Target, methylated-DNA--[protein]-cysteine S-methyltransferase from Geobacteraceae: MKKNHVTAIARSIYQAPCGFGVLAANENGLVAHHLPFGSACAGDALELAAALHPEATKESALTRDAAALMARYFAGEKVSFDFPLELEGFTPFQVAVYRFVAKIPYGKVLSYLEVAAACGSPKGARAVGGAMARNALPILIPCHRVVGASGVMTGFTAPGGVASKRELLAMEGAVLSDTGVLQGRCGGGFAQAFHGGD

Starting nanobody, numbered sequentially along its chain like the target: QVQLVESGGGLVQAGGSLRLSCAASGRTISTGFMGWFRQAPGKERDIVAAIDLGGGYTYYADSVKGRFTISRDNAKNTVYLQMNSLKPEDTAVYYCNADWDGGSPGGIYLSWGQGTQVTVSS

Predicted structure:
Amino acid sequence: MKKNHVTAIARSIYQAPCGFGVLAANENGLVAHHLPFGSACAGDALELAAALHPEATKESALTRDAAALMARYFAGEKVSFDFPLELEGFTPFQVAVYRFVAKIPYGKVLSYLEVAAACGSPKGARAVGGAMARNALPILIPCHRVVGASGVMTGFTAPGGVASKRELLAMEGAVLSDTGVLQGRCGGGFAQAFHGGD
Amino acid sequence: QVQLVESGGGLVQAGGSLRLSCAASGRTISTGFMGWFRQAPGKERDIVAAIDLGGGYTYYADSVKGRFTISRDNAKNTVYLQMNSLKPEDTAVYYCNADWDGGSPGGIYLSWGQGTQVTVSS
């Protein structure tokens, strides 16, 4: 019988202005990130970690380092995350999507269709959306940086939904309208408007 | 661990061409993406082009489509960026990036090169 290899053996919590988050890891890499939007105090985050990762009873160097850098990210600092990640239970297409999305720079966005095309499925925007909804490592795999073709923000599975996605993009310096992203599309050497040209 | 070394940068007149190279060592990379990013002075690092090593699918930023071509030489474990019709706004440090699986289908590991300067004078 095949065993699930994503069981976390270590976890750390961190404080952000919006609450407390959790990072969990196995022996190979980070396996889960629980955003701080739903845990108002350290106790809430520890209870969540115990419920979801019962074998993760201690910290590791990896979870400590990732938690520390994540706290700096939520404080508004521009940081790069270079930690090993470990995903299991995803198709090869979904993993390709996560690998490509992980390359989207701070403060930049791509459309679901652009991501799909880069991964060999030029009509696969819905499949990309499904992968984003199932992302176990938000921020590290920056699903909040994937938006609709006109910059429209239609979904985000974290607490607060699209509002939390907007806050993350605004913190990263994307220019927003009420409906989506106006500026911040990857590859613009010249400012690109998502909405005004429709 | 994958190490990436860029080369081929330099000073060129507007309208000219350069070819950047990124040699990967330490491991053979057979899946994932290799790509080029650039960071101009006072600007954020941005993606330029990427190639999926498994299927060969490519991505190009709109600002470089039709001018830049990404390609791979598997025999040399090297990715190239052919840059034609260069403009002053292409001036930046160009970084190579690769992702790889670390021996696990769900693994995501990233490596960055140290960068190579491209300067396009008007």

All structures and binding changes described here are computational predictions, not experimental observations.

## Step 1: G106L

With G106L, predicted binding deteriorates sharply relative to the starting design, which remains the baseline. G106, in the binder's CDR3, forms a backbone-to-backbone hydrogen bond with L87 in a target loop. With leucine in its place, no reliable complex emerges. Glycine permits close approaches and backbone angles that other residues disfavor, and this part of CDR3 may depend on either.

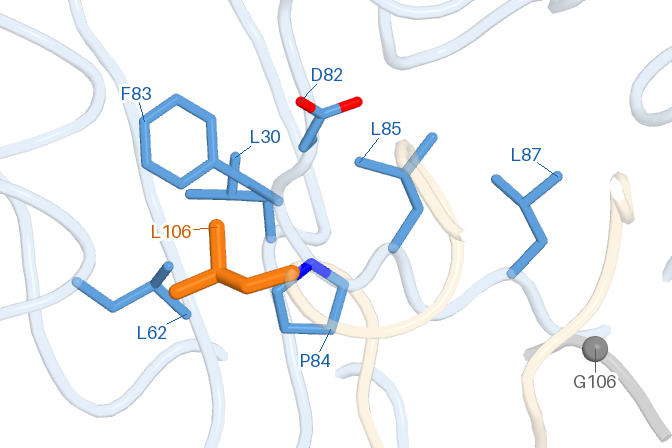
G106L laid onto the earlier pose near target P84, L85 and L87, with the old side chain gray, the new one orange and target residues blue. The close-ups each come from a single predicted structure, whose polar contacts are dashed; the discussion ignores those that don't recur across predictions.

## Step 2: S104R

For S104R, the prediction is improved binding. Serine at this CDR3 position donates a hydrogen bond to the target's E86. Arginine forms a salt bridge with that glutamate and is long enough to lie against both it and target N28. Complementary charge and added contact probably account for the gain, and S104R enters the baseline.

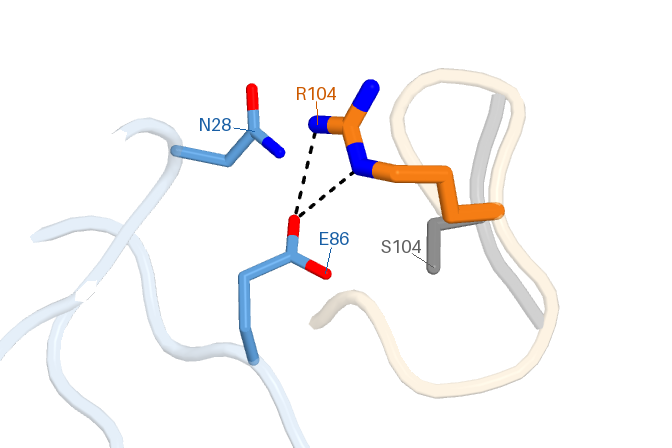
S104R beside target N28 and E86.

## Step 3: F33Y

The expected effect of F33Y on affinity is detrimental. F33, in CDR1, rests against target A96, R99, F100, K103, A118 and C119, all in helices. Tyrosine gains a hydrogen bond to the backbone of A118 but gives up the packing against A96, A118 and C119. The binder's A61 and S63 also lose contacts with target G187. The new bond apparently cannot repay the loss of a close nonpolar fit, and F33 stays.

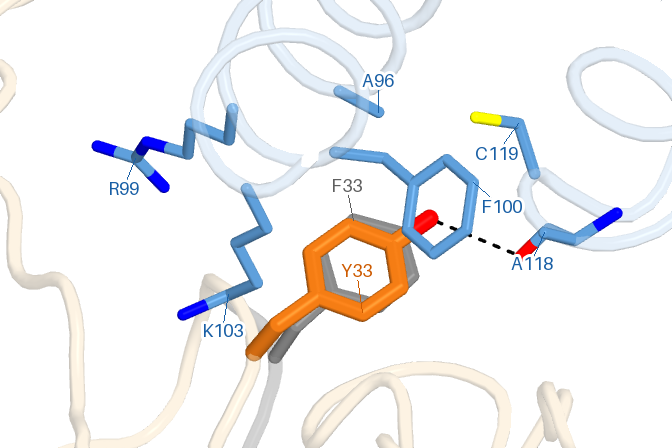
F33Y among target A96, R99, F100, K103, A118 and C119.

## Step 4: N97Y

N97Y greatly weakens predicted binding and is set aside. N97, in CDR3, accepts a hydrogen bond from the target's K103. The tyrosine variant has no dependable pose, so its contacts cannot be read. A plausible explanation is that a large ring does not fit where the compact amide meets the lysine.

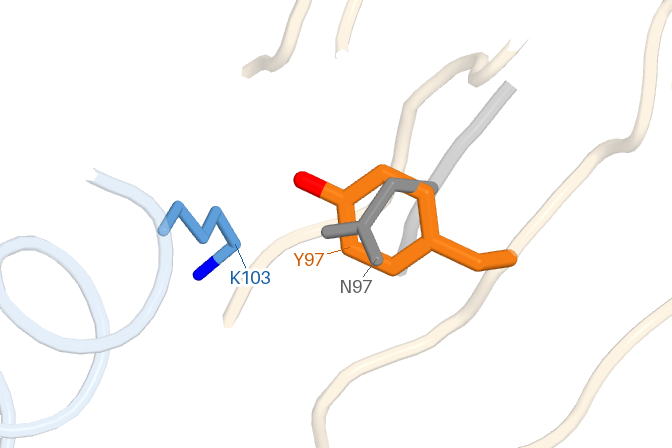
N97Y next to target K103.

## Step 5: Y109R

Y109R is computed to bind better than the baseline. Y109, in CDR3, lies against target P84 and hydrogen-bonds to E86 and the backbone of N28. Arginine preserves the P84 and N28 contacts, makes a salt bridge with E86 and adds a hydrogen bond to the backbone of L85. Its guanidinium group seems well suited to a loop surface offering both a carboxylate and backbone carbonyls.

Other contacts rearrange. The binder's D99 gains a backbone hydrogen bond to target R99 and packing against K103, while binder F33 and G107 lose contacts with R99 and binder A61 leaves target G187. The baseline now carries S104R/Y109R.

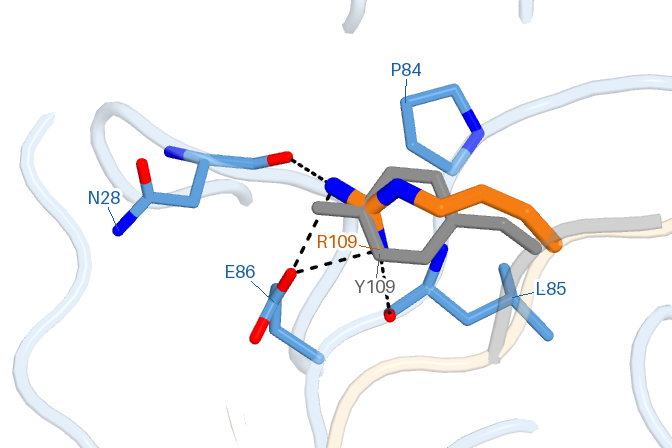
Y109R with target N28, P84, L85 and E86.

## Step 6: Y57H

No appreciable effect on affinity is expected from Y57H. Tyrosine and histidine at this CDR2 position both lean on the target's G120, which suggests that the smaller ring is enough for this modest contact. With no clear advantage to the change, the baseline keeps Y57.

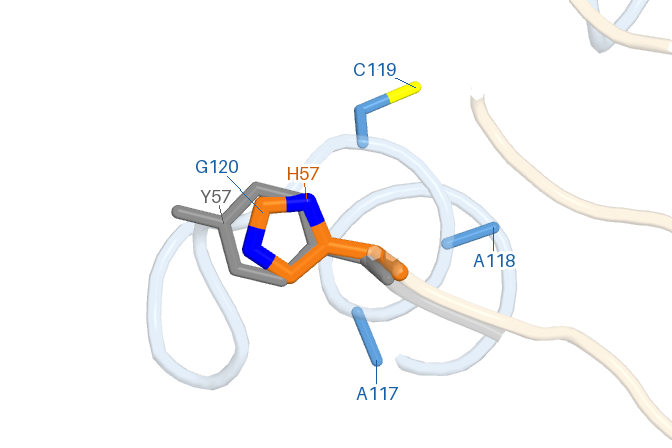
Y57H near target A117, A118, C119 and G120.

## Step 7: G32L

With G32L, modelled binding falls steeply. G32, in CDR1, only grazes target R99, yet the leucine variant yields no trustworthy pose. So slight a contact does not explain the loss. Glycine may instead be needed for the local backbone shape that positions the neighboring F33, and it is retained.

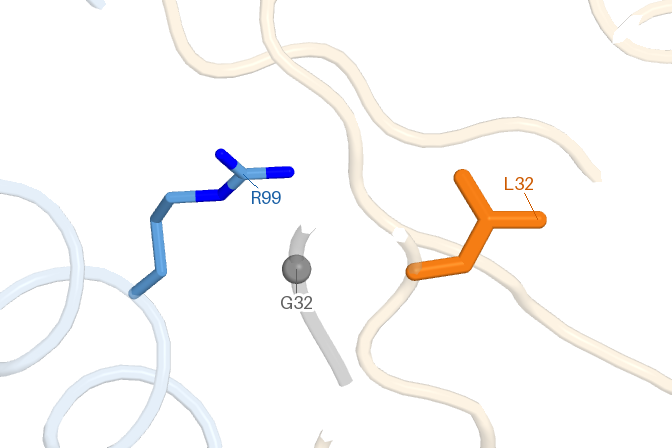
G32L near target R99.

## Step 8: R104E

For R104E, the prediction is much weaker binding. The binder gives up its packing against target N28 and the salt bridge from this position to E86, which the new glutamate scarcely reaches. Farther away, the salt bridge between binder D62 and target R185 also disappears. Arginine, serine and glutamate rank in the order expected beside an acidic partner, supporting the inference that charge matters here. R104 stays.

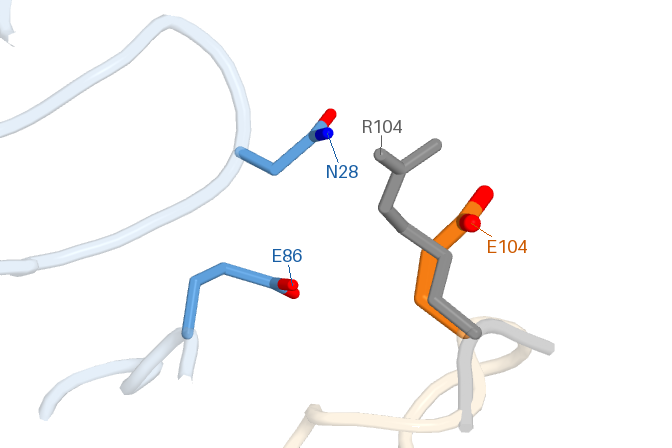
R104E beside target N28 and E86.

## Step 9: R109L

The computed effect of R109L on affinity is unfavorable. Leucine still rests on target P84, but it cannot supply the salt bridge to E86 or the hydrogen bonds to the backbones of N28 and L85. Around target R99 and K103, binder F33, D99 and G107 return to their contacts from before step 5. Nonpolar contact alone appears insufficient at this position, so the baseline keeps R109.

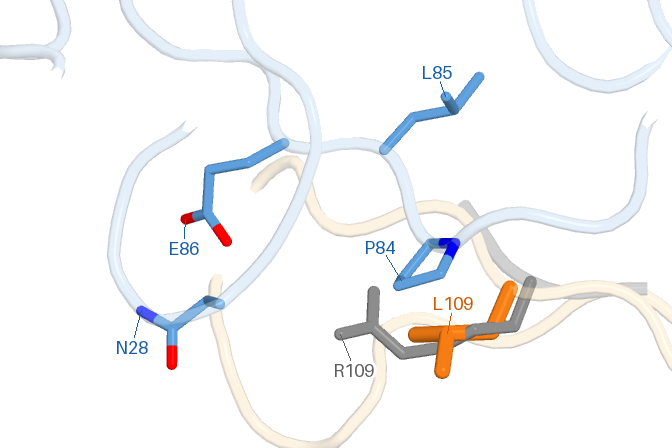
R109L with target N28, P84, L85 and E86.

## Step 10: F33E

Predicted binding deteriorates severely with F33E, which is not carried forward. The phenylalanine's packing against target A96, F100, K103, A118 and C119 gives way to no credible pose. Although K103 offers a positive charge, the site is largely nonpolar, and burying a carboxylate there is likely to be costly. Together with F33Y, this points to a preference for a ring without polar groups.

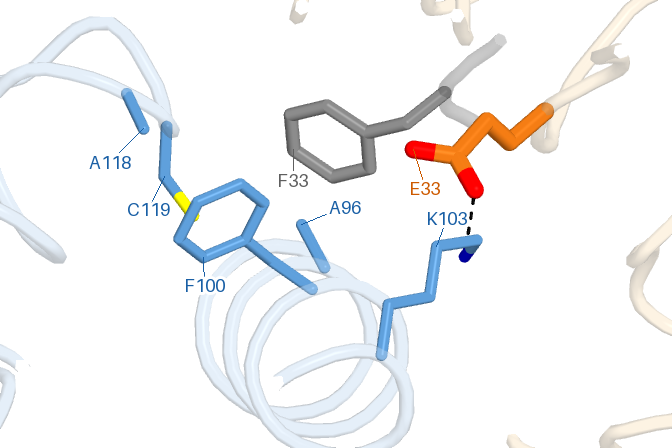
F33E among target A96, F100, K103, A118 and C119.

## Step 11: Y59L

Y59L is predicted to bind more weakly than the baseline. Y59, in CDR2, packs against target F100 and L110. Leucine keeps F100 but exchanges L110 for A118 and F190 as the whole binder shifts. The binder's own L110 meets target A102, and binder D62 moves away from the like charge of target E114.

These apparent gains do not compensate. The broad aromatic ring may hold the original orientation better than a branched side chain can, and Y59 remains.

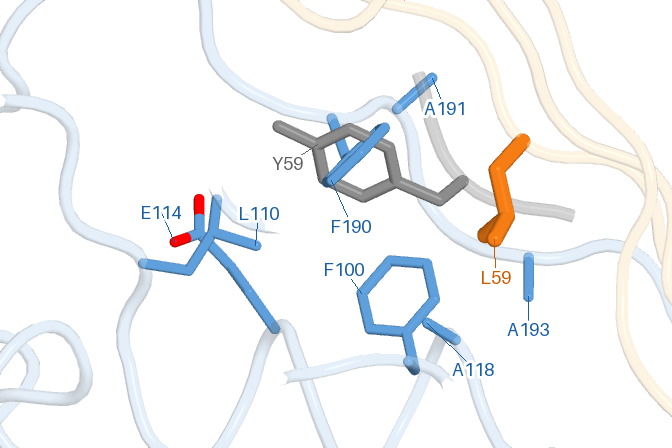
Y59L with target F100, L110, E114, A118 and F190.

## Step 12: D99E

The expected effect of D99E on affinity is strongly detrimental. The binder's D99, in CDR3, forms salt bridges with target R99 and K103, and its backbone hydrogen-bonds to R99. Glutamate still packs against both but keeps only the K103 salt bridge, and the backbone bond is lost.

New contacts from binder F33 and P105 to target R99, and from binder I47 to K103, do not make up the difference. The charge is unchanged, so the extra methylene probably misplaces the carboxylate between its partners. D99 is kept.

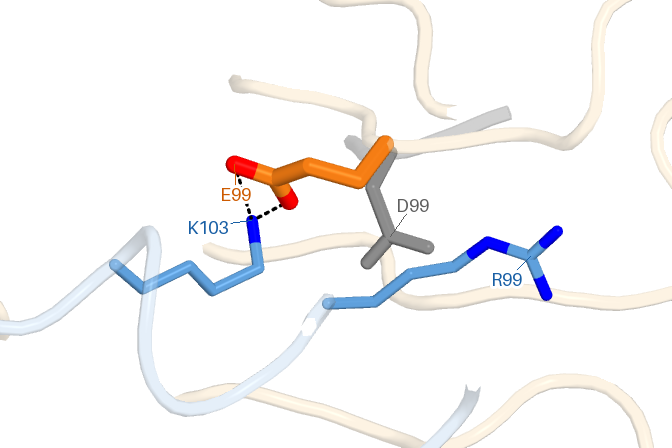
D99E with target R99 and K103.

## Step 13: I108T

With I108T, computed binding declines steeply, and the baseline stands. I108, in CDR3, nestles among target L85, L87, Y98 and R99 while forming a backbone-to-backbone hydrogen bond with L85. The threonine variant cannot be placed with confidence. Threonine is also beta-branched, but being smaller and polar, it would probably underfill this mostly hydrophobic site.

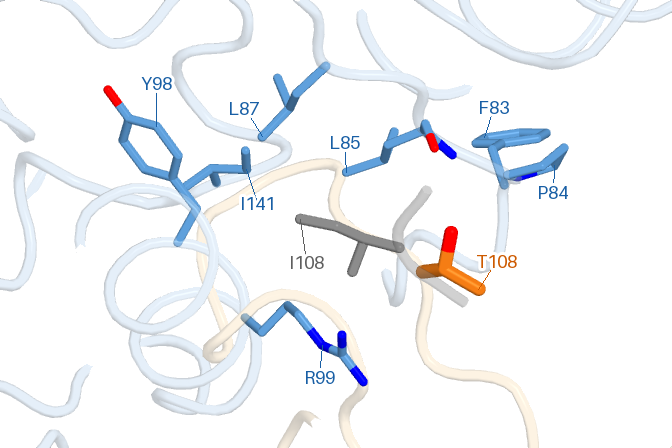
I108T laid onto the earlier pose among target L85, L87, Y98, R99 and I141.

## Step 14: R109E

For R109E, the prediction is greatly weakened binding. No reliable pose is found once the arginine that engages target N28, P84, L85 and E86 is replaced. Glutamate cannot donate hydrogen bonds to the backbone carbonyls and would likely repel E86. That would explain why it fares worse than neutral leucine, and R109 is retained.

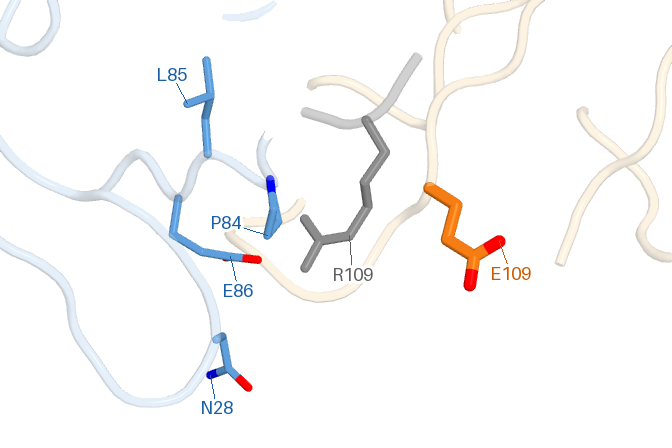
R109E laid onto the earlier pose near target N28, P84, L85 and E86.

## Step 15: G32S

G32S carries a large predicted cost in affinity and is dropped. Serine, like glycine, only brushes target R99, but the pose moves. Binder F33 loses target A118 and C119, and binder F37 loses K103. In exchange, binder I47, Y57 and L110 pick up target P105, A118 and D82, respectively. Since both a small and a large side chain fare poorly here, glycine seems to matter for the backbone geometry or clearance it allows.

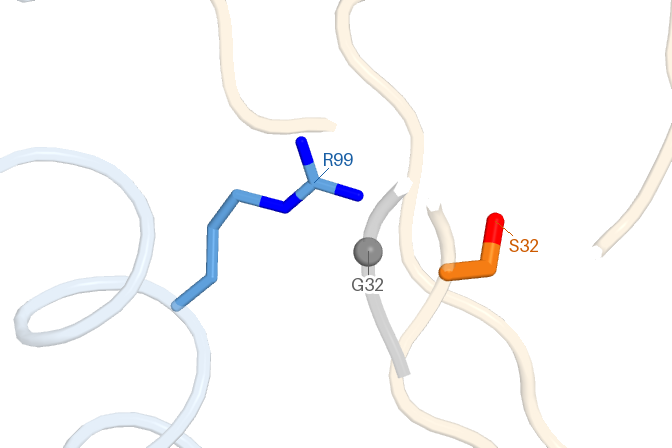
G32S near target R99.

## What the predictions favor

The best design overall carries S104R/Y109R. It has a confidently modelled interface and is predicted to bind far better than the starting nanobody.

Final sequence: QVQLVESGGGLVQAGGSLRLSCAASGRTISTGFMGWFRQAPGKERDIVAAIDLGGGYTYYADSVKGRFTISRDNAKNTVYLQMNSLKPEDTAVYYCNADWDGGRPGGIRLSWGQGTQVTVSS

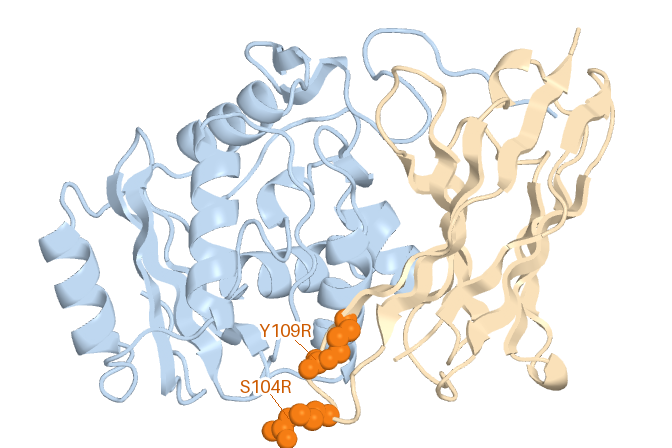
The final complex, with the target pale blue, the binder pale orange and the side chains changed by S104R/Y109R as orange spheres.

The predictions favor positive charge facing the target's E86. Arginine at binder positions 104 and 109 pairs with it while also contacting the surrounding loops. Acidic residues are strongly disfavored at both positions, and leucine at 109 falls short.

At the target's helices, the preference is for a precise fit: short, acidic D99 between target R99 and K103, and compact, polar N97 beside K103. Hydrophobic contact is best supplied by binder F33 against target A96, F100, A118 and C119, by Y59 against F100 and L110, and by I108 against L85, L87 and Y98. Position 57 accepts either tyrosine or histidine. The binder's framework adds salt bridges from E44, D46 and D62 to target K78, K108 and R185, respectively, although their importance is untested.

The changes to avoid, by these predictions, are added polarity at binder positions 33 and 108, extra length or bulk at 97 and 99, loss of the ring at 59, and replacement of the glycines at 32 and 106.